# Minibinder mutants against a YCII-related protein

The binder covers a surface of two helices and their neighboring loops on a YCII-related domain-containing protein from Rhodobacterales. Aromatic residues, leucines and prolines lie there among charged side chains, facing the second and third helices of the 81-residue minibinder. All structures and outcomes here come from computation, not from experiment.

Target sequence: MPVANVVMFEFETSADLENWAEWYKRDGPFPNNEISLFVKTGETSAFGIASYPTEEDRVSGGKLRDALVKGDVPFKIKEIIPFGGPVLVEFIDGVLFPKRVK

Starting binder: MTEEERRLLAQASSAPVRDLLQRAQAYDRVRKEAEAAGGDSEETRKDLEMIRGAARAFFKKLREEGELTEAQIAYLERVLG

Predicted starting complex, target first:
């Protein structure tokens, strides 16, 4: 069962939000990520969902994200509020994911 | 990939450490190729600095948590500054 980080982001400026999105598009995702969404919810706010196959991968991804919050990077994050848990339901293009065939 | 790079990857204790080493190796390779070609575009320079900045943040975190060998630290300091 996949597990996810669900993260509310508040950036210092709108440019910082845009720079995170640019960085993530080019140099993301974090190791072993399966599905990732980064959704702009306001001028300086965004919502991120990142799923992983294992809890170890989820914890690792969160650790690297937290390193960037404190890093000398061109996307200054004012605050994050992270949550984690199992992904109970995934539909991709209207189809239940992952679909297993025995 | 050099013998040094292969050896450092073999020492990686976790997926995050392996990922960091691969980012540093990619940064170093692209930077050297751009220098050999007589420079780079502004876009390439910005891309390289974003890669370097994120890699440096990961380096600091993984080093603080004791996940890196002395050889990996020396390499990362040399490549990423």
């Amino acid at each position: 069962m996949p597990v996810a980080n669900v993260v509310m982001f508040e950036f210092e400026t709108s440019a910082d939000l845009e720079n995170w999105a640019e960085w993530y598009k080019r140099d993301g995702p974090f190791p072993n990520n399966e599905i990732s969404l980064f959704v702009k919810t306001g001028e300086t706010s965004a919502f991120g969902i990142a799923s992983y196959p294992t809890e170890e991968d989820r914890v690792s991804g969160g650790k690297l994200r937290d390193a960037l919050v404190k890093g000398d990077v061109p996307f200054k994050i004012k605050e994050i509020i992270p949550f984690g848990g199992p992904v109970l339901v995934e539909f991709i293009d209207g189809v239940l994911f992952p679909k297993r065939v025995k | 990939m050099t013998e040094e790079e292969r050896r450092l990857l073999a020492q990686a204790s976790s997926a995050p450490v392996r990922d960091l080493l691969q980012r540093a190796q990619a940064y170093d390779r692209v930077r050297k190729e751009a220098e050999a070609a007589g420079g780079d575009s502004e876009e390439t320079r910005k891309d390289l600095e974003m890669i370097r900045g994120a890699a440096r943040a990961f380096f600091k975190k993984l080093r603080e948590e004791g996940e890196l060998t002395e050889a990996q630290i020396a390499y990362l300091e040399r490549v990423l500054g």

Each mutant is made from and compared with the best design so far, called the parent sequence. Target residues are labelled as such, and all others belong to the binder.

## Around target Arg26, Asp27 and Pro31

Ala15Tyr/Asp19Leu/Asp47Gln is inferior by the score. In the starting binder, Ala15 and Asp19 lie against target Pro31, and Asp47 forms a salt bridge with target Arg26. The mutant has no reliable pose, so its contacts are unknown, but neutral glutamine cannot preserve that charge pair.

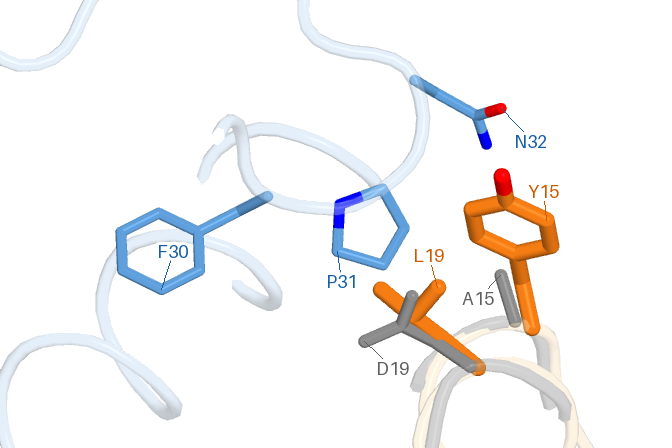
Ala15Tyr and Asp19Leu overlaid on the parent pose near target Phe30, Pro31 and Asn32, with old side chains gray, new ones orange and target residues blue. Each close-up shows one of several predicted models, with close polar atoms joined by dashes; only those that persist from model to model count as bonds in the text.

Arg23Lys/Gly39Asp/Ile51Arg is predicted to improve binding greatly and becomes the parent sequence. Where Ile51 only grazes target Asp27, Arg51 forms a salt bridge, a plausible source of the gain. Lys23 keeps the hydrogen bond to that aspartate's backbone and adds packing, while Asp39, in a loop, makes no steady contact. Elsewhere, Lys46 gains a hydrogen bond to target Asn19, and Met50 reaches target Phe75.

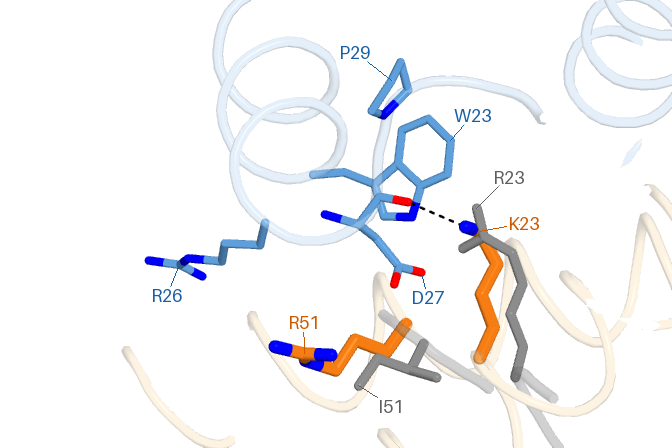
Arg23Lys and Ile51Arg beside target Trp23, Arg26 and Asp27.

## Target Trp23, Leu68 and their surroundings

The calculation strongly disfavors Pro16Glu/Ala54Lys/Ala57Glu. Ala54 rests on target Trp23 and Ala57 on target Leu68, while Pro16 makes only light contact. The mutant cannot be placed with confidence, perhaps because long, charged side chains fit poorly where methyl groups meet nonpolar surface.

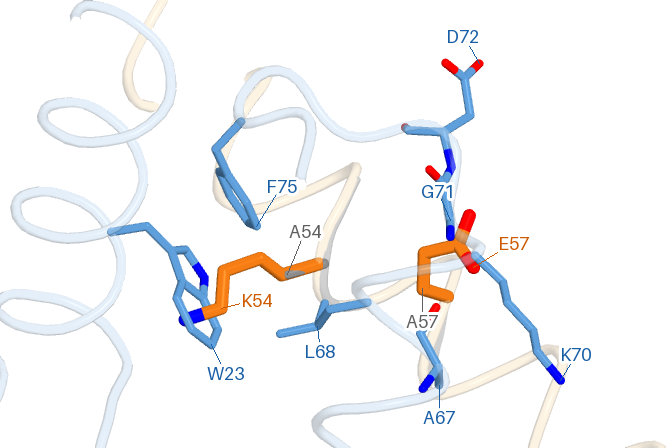
Ala54Lys and Ala57Glu overlaid near target Trp23 and Leu68.

Lys46Gln/Ala54Tyr/Leu62Tyr underperforms badly in silico, with no dependable pose. Tyrosine may be too large for the space between position 54 and target Trp23. However, the mutant also alters Lys46, which hydrogen-bonds to target Asn19, and Leu62, which skims target Lys63.

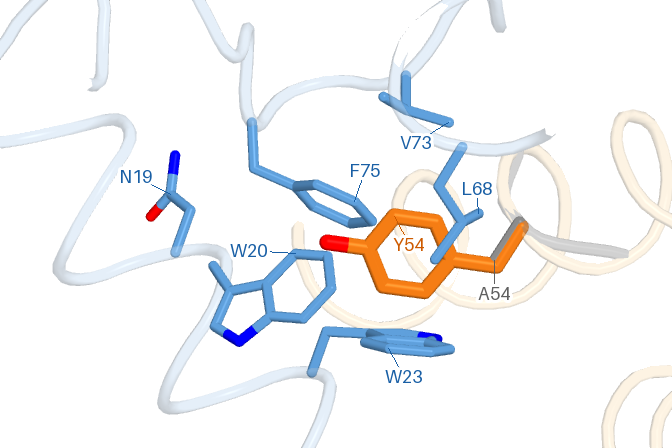
Ala54Tyr on the parent pose, with target Trp23, Leu68 and Phe75.

Asp19Glu/Lys23Glu/Ala57Leu is far inferior by the score, and its placement is uncertain. Glutamate at position 23 would bring a negative charge toward target Asp27, where lysine sits in the parent, so repulsion is plausible. The other mutations enlarge side chains already touching target Pro31 and Leu68.

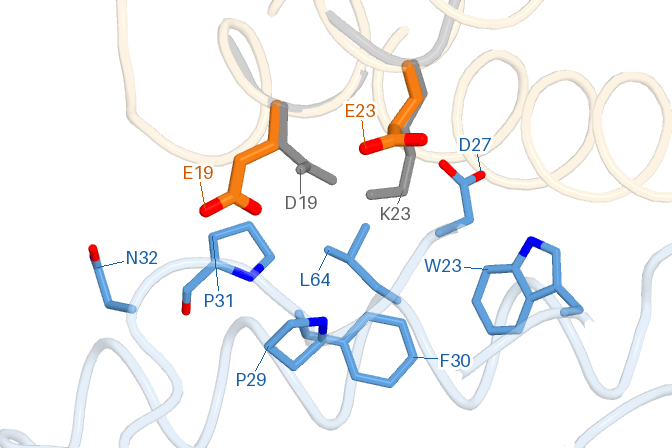
Lys23Glu and Asp19Glu overlaid near target Asp27 and Pro31.

Lys23Tyr/Glu49Trp/Glu67Arg is predicted to impair binding severely. No trustworthy complex emerges, but the mutations remove the lysine that bonds to target Asp27 and reverse the charge that pairs with target Lys63. Glu49 has only a marginal contact with target Pro74 to lose.

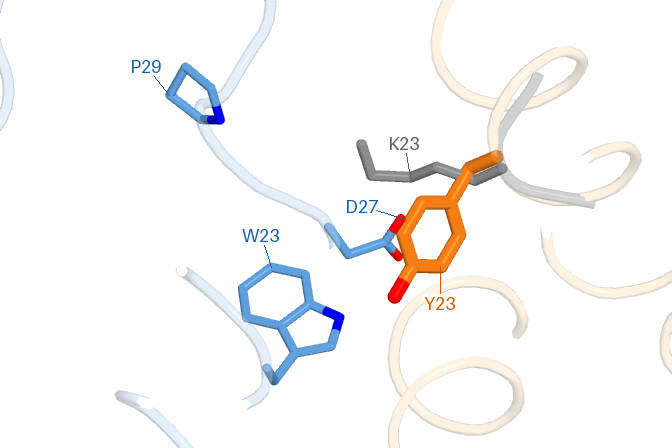
Lys23Tyr on the parent pose, with target Trp23, Asp27 and Pro29.

## The charged rim at target Lys63, Arg26 and Asp27

Ala15Val/Glu49Met/Glu65Trp is disfavored by the calculation. All three new side chains find packing: Val15 on target Pro31 and Asn32, Met49 on target Pro74, and Trp65 on target Ser60, Lys63 and Leu64. Yet the salt bridges from Glu65 and Glu67 to target Lys63 disappear, and Phe58 leaves target Leu68. The added nonpolar contact apparently fails to cover these losses.

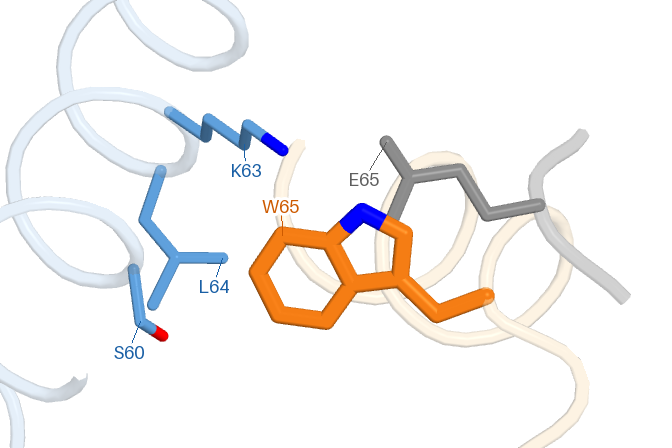
Glu65Trp beside target Ser60, Lys63 and Leu64.

Asp47Trp/Ala57Tyr underperforms by a wide margin in silico and yields no convincing pose. Tryptophan cannot replace the salt bridge to target Arg26, and tyrosine may crowd target Leu68, against which alanine fits.

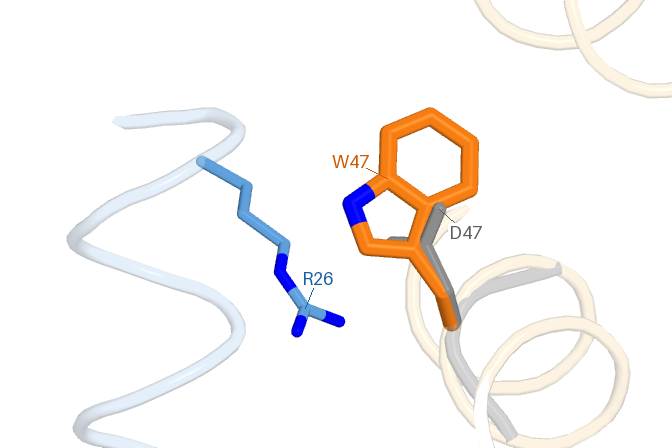
Asp47Trp overlaid beside target Arg26.

By the score, Asp19Val/Lys23Tyr is much inferior. The parent's contacts here are with target Pro31 and Asp27, while the mutant's are unresolved. Every mutant lacking Lys23 since its introduction fares poorly, which suggests that a flexible cation suits this spot, although none changes it alone.

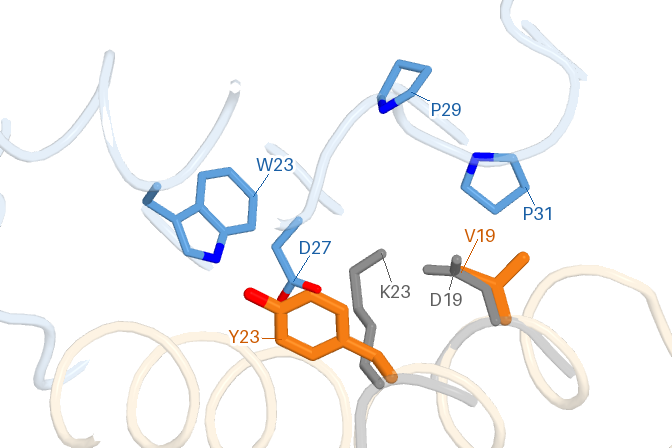
Lys23Tyr and Asp19Val overlaid near target Asp27 and Pro31.

Arg51Phe/Gly53His/Leu62Glu is heavily disfavored by the calculation and has no well-defined pose. Gly53 and Leu62 hardly reach the target in the parent, so losing the salt bridge from Arg51 to target Asp27 is the simplest explanation, though the other new side chains could also interfere.

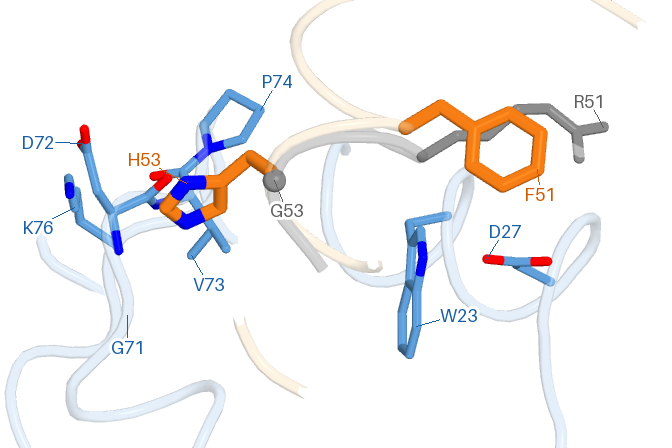
Arg51Phe and Gly53His overlaid near target Asp27, Asp72 and Val73.

## The nonpolar face of binder helix 3

Glu49Ile/Phe58Ile outperforms the parent sequence in silico, and both mutations are carried forward. Ile49 packs against target Pro74, which glutamate only brushes. Ile58 keeps target Leu64 and Leu68 but gives up the phenyl ring's contacts with target Trp23 and Phe30. Meanwhile, Ala15 settles on target Pro31, and Pro16 on target Ser60 and Leu64, so the smaller residue may let helix 2 sit closer.

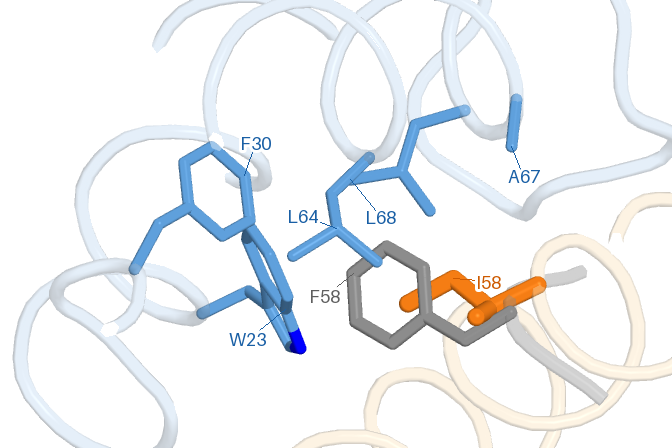
Phe58Ile among target Trp23, Phe30, Leu64 and Leu68.

Ile49Tyr/Met50Arg/Ile58Val is predicted to impair binding sharply, and its geometry is unresolved. Met50 lies among target Asn19, Trp23, Pro74 and Phe75, a mostly nonpolar site that probably accommodates a charge poorly. Valine may also be too short to reach target Leu64 and Leu68.

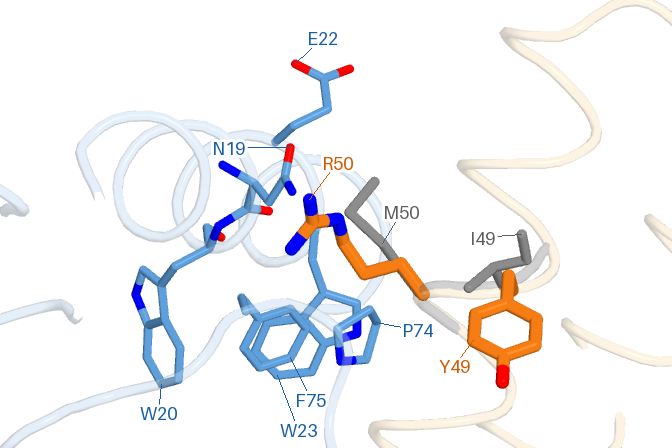
Ile49Tyr and Met50Arg overlaid near target Trp23, Pro74 and Phe75.

Asp47Gln/Ala54Tyr/Ala57Phe is far inferior by the score, with no credible bound arrangement. It combines two suspected liabilities: loss of the charge paired with target Arg26, and aromatic rings in place of the alanines facing target Trp23 and Leu68.

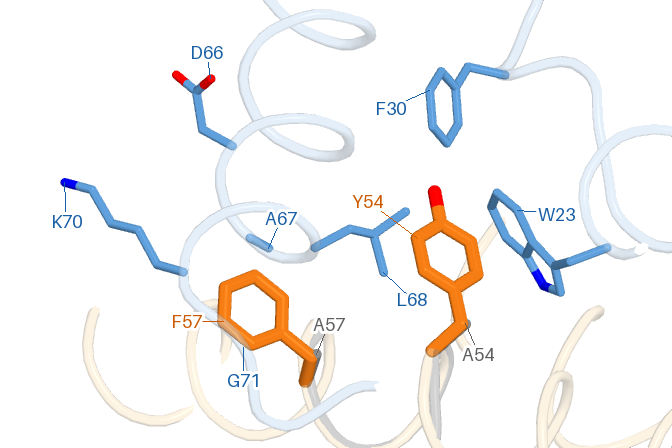
Ala54Tyr and Ala57Phe overlaid near target Trp23, Ala67 and Leu68.

## The target loops at Pro31 and Asp72, and the surface between

The calculation favors Asp19Trp/Gly53Lys/Lys61Leu, which becomes the parent sequence. Trp19 retains contact with target Pro31, adds target Phe30 and hydrogen-bonds to the backbone of target Pro29, a setting suited to an indole with its broad ring and NH donor. Lys53 extends along target Asp72, Val73 and Pro74, which glycine scarcely reaches, and forms a salt bridge with the aspartate. Leu61 keeps target Ala67 and adds packing on target Lys63 without bringing a like charge.

These gains seem to outweigh several costs. Arg51 now lies close to the positive target Arg26, Glu43 loses a salt bridge to that arginine, and Ile49 no longer packs against target Pro74.

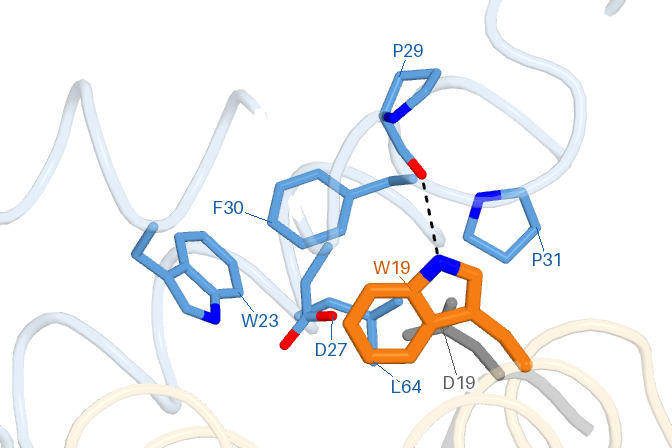
Asp19Trp beside target Pro29, Phe30 and Pro31.

Trp19Ser/Lys53Gly/Ile58Phe underperforms in silico. Serine only grazes target Pro31, and glycine loses the salt bridge to target Asp72. Phe58 regains target Trp23 and Phe30, but this apparently cannot make up for reduced contact with both loops.

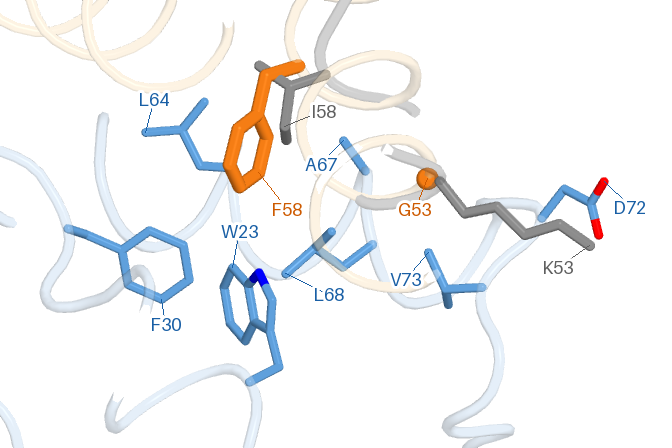
Ile58Phe and Lys53Gly with target Trp23, Phe30, Leu64 and Asp72.

Ala15Tyr/Arg51Val/Ala54Ile is strongly disfavored by the calculation and cannot be positioned reliably. Valine relieves the like-charge approach to target Arg26 but forfeits the bridge to target Asp27. The larger residues at 15 and 54 may also crowd target Pro31 and Trp23.

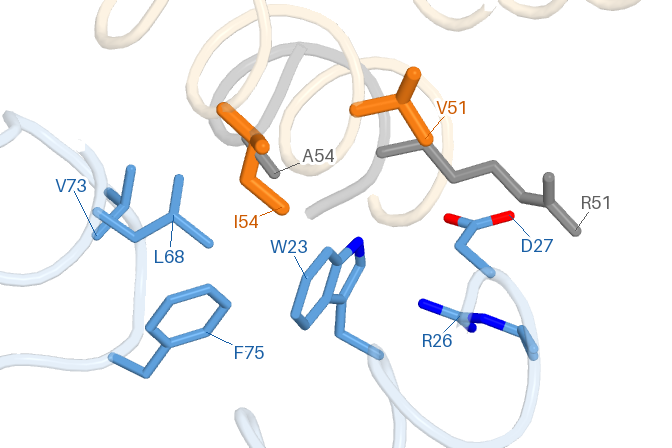
Ala54Ile and Arg51Val near target Trp23, Arg26 and Asp27.

Pro16Glu/Met50Trp/Ile58Phe is predicted to impair binding greatly. Glu16 trades packing on target Leu64 for a hydrogen bond to target Ser60. Trp50 keeps methionine's partners and adds target Glu22, and Phe58 again reaches target Trp23 and Phe30, while Ala15 loses target Pro31. These contacts do not explain so large a decline.

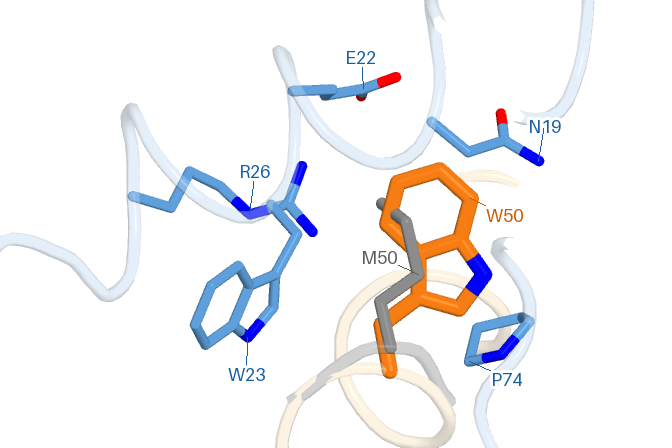
Met50Trp among target Asn19, Glu22, Trp23 and Pro74.

Arg51Leu/Ile58Phe is inferior by the score. Leu51 rests against target Arg26 but cannot pair with target Asp27. As in the other mutants restoring Phe58, the ring touches more of the target while Ala15 loses target Pro31, consistent with a bulky residue shifting helix 2.

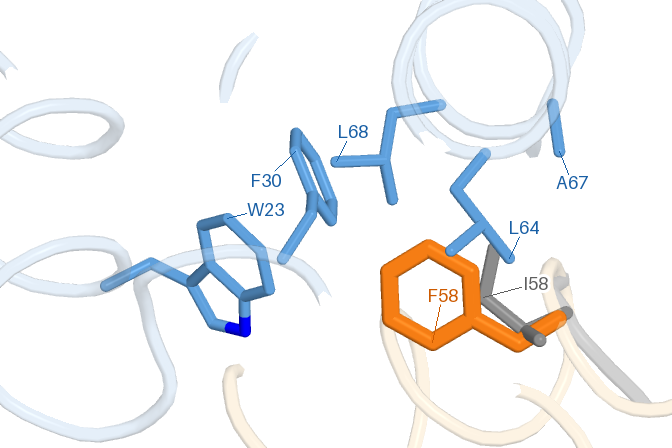
Ile58Phe among target Trp23, Phe30, Leu64 and Leu68.

## The whole interface

The best design combines Arg23Lys/Gly39Asp/Ile51Arg, Glu49Ile/Phe58Ile and Asp19Trp/Gly53Lys/Lys61Leu. It is far superior to the start by the score, and its interface is predicted with confidence.

Final binder: MTEEERRLLAQASSAPVRWLLQKAQAYDRVRKEAEAAGDDSEETRKDLIMRRKAARAIFKLLREEGELTEAQIAYLERVLG

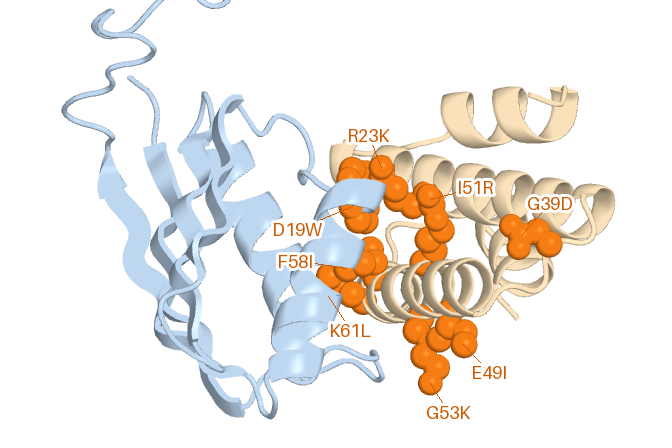
The final complex, with the target pale blue, the binder pale orange and side chains that differ from the start as orange spheres.

Because the mutations come in groups, the preference at any one position is an inference. The predictions favor a nonpolar center of modest size: Met50 and Ala54 against target Trp23, Ile58 against target Leu64 and Leu68, and Leu61 beside target Lys63 and Ala67. On helix 2, they favor a small residue at 15 and a hydrogen-bonding aromatic at 19, along target Pro29 to Pro31.

Around that center, they favor complementary charges: Lys23 and Arg51 at target Asp27, Asp47 at target Arg26, Lys53 at target Asp72 and Glu65 at target Lys63. They disfavor designs that put bulk or charge at 54 or 57, replace Met50 with arginine or tryptophan, or trade rim salt bridges for nonpolar contact.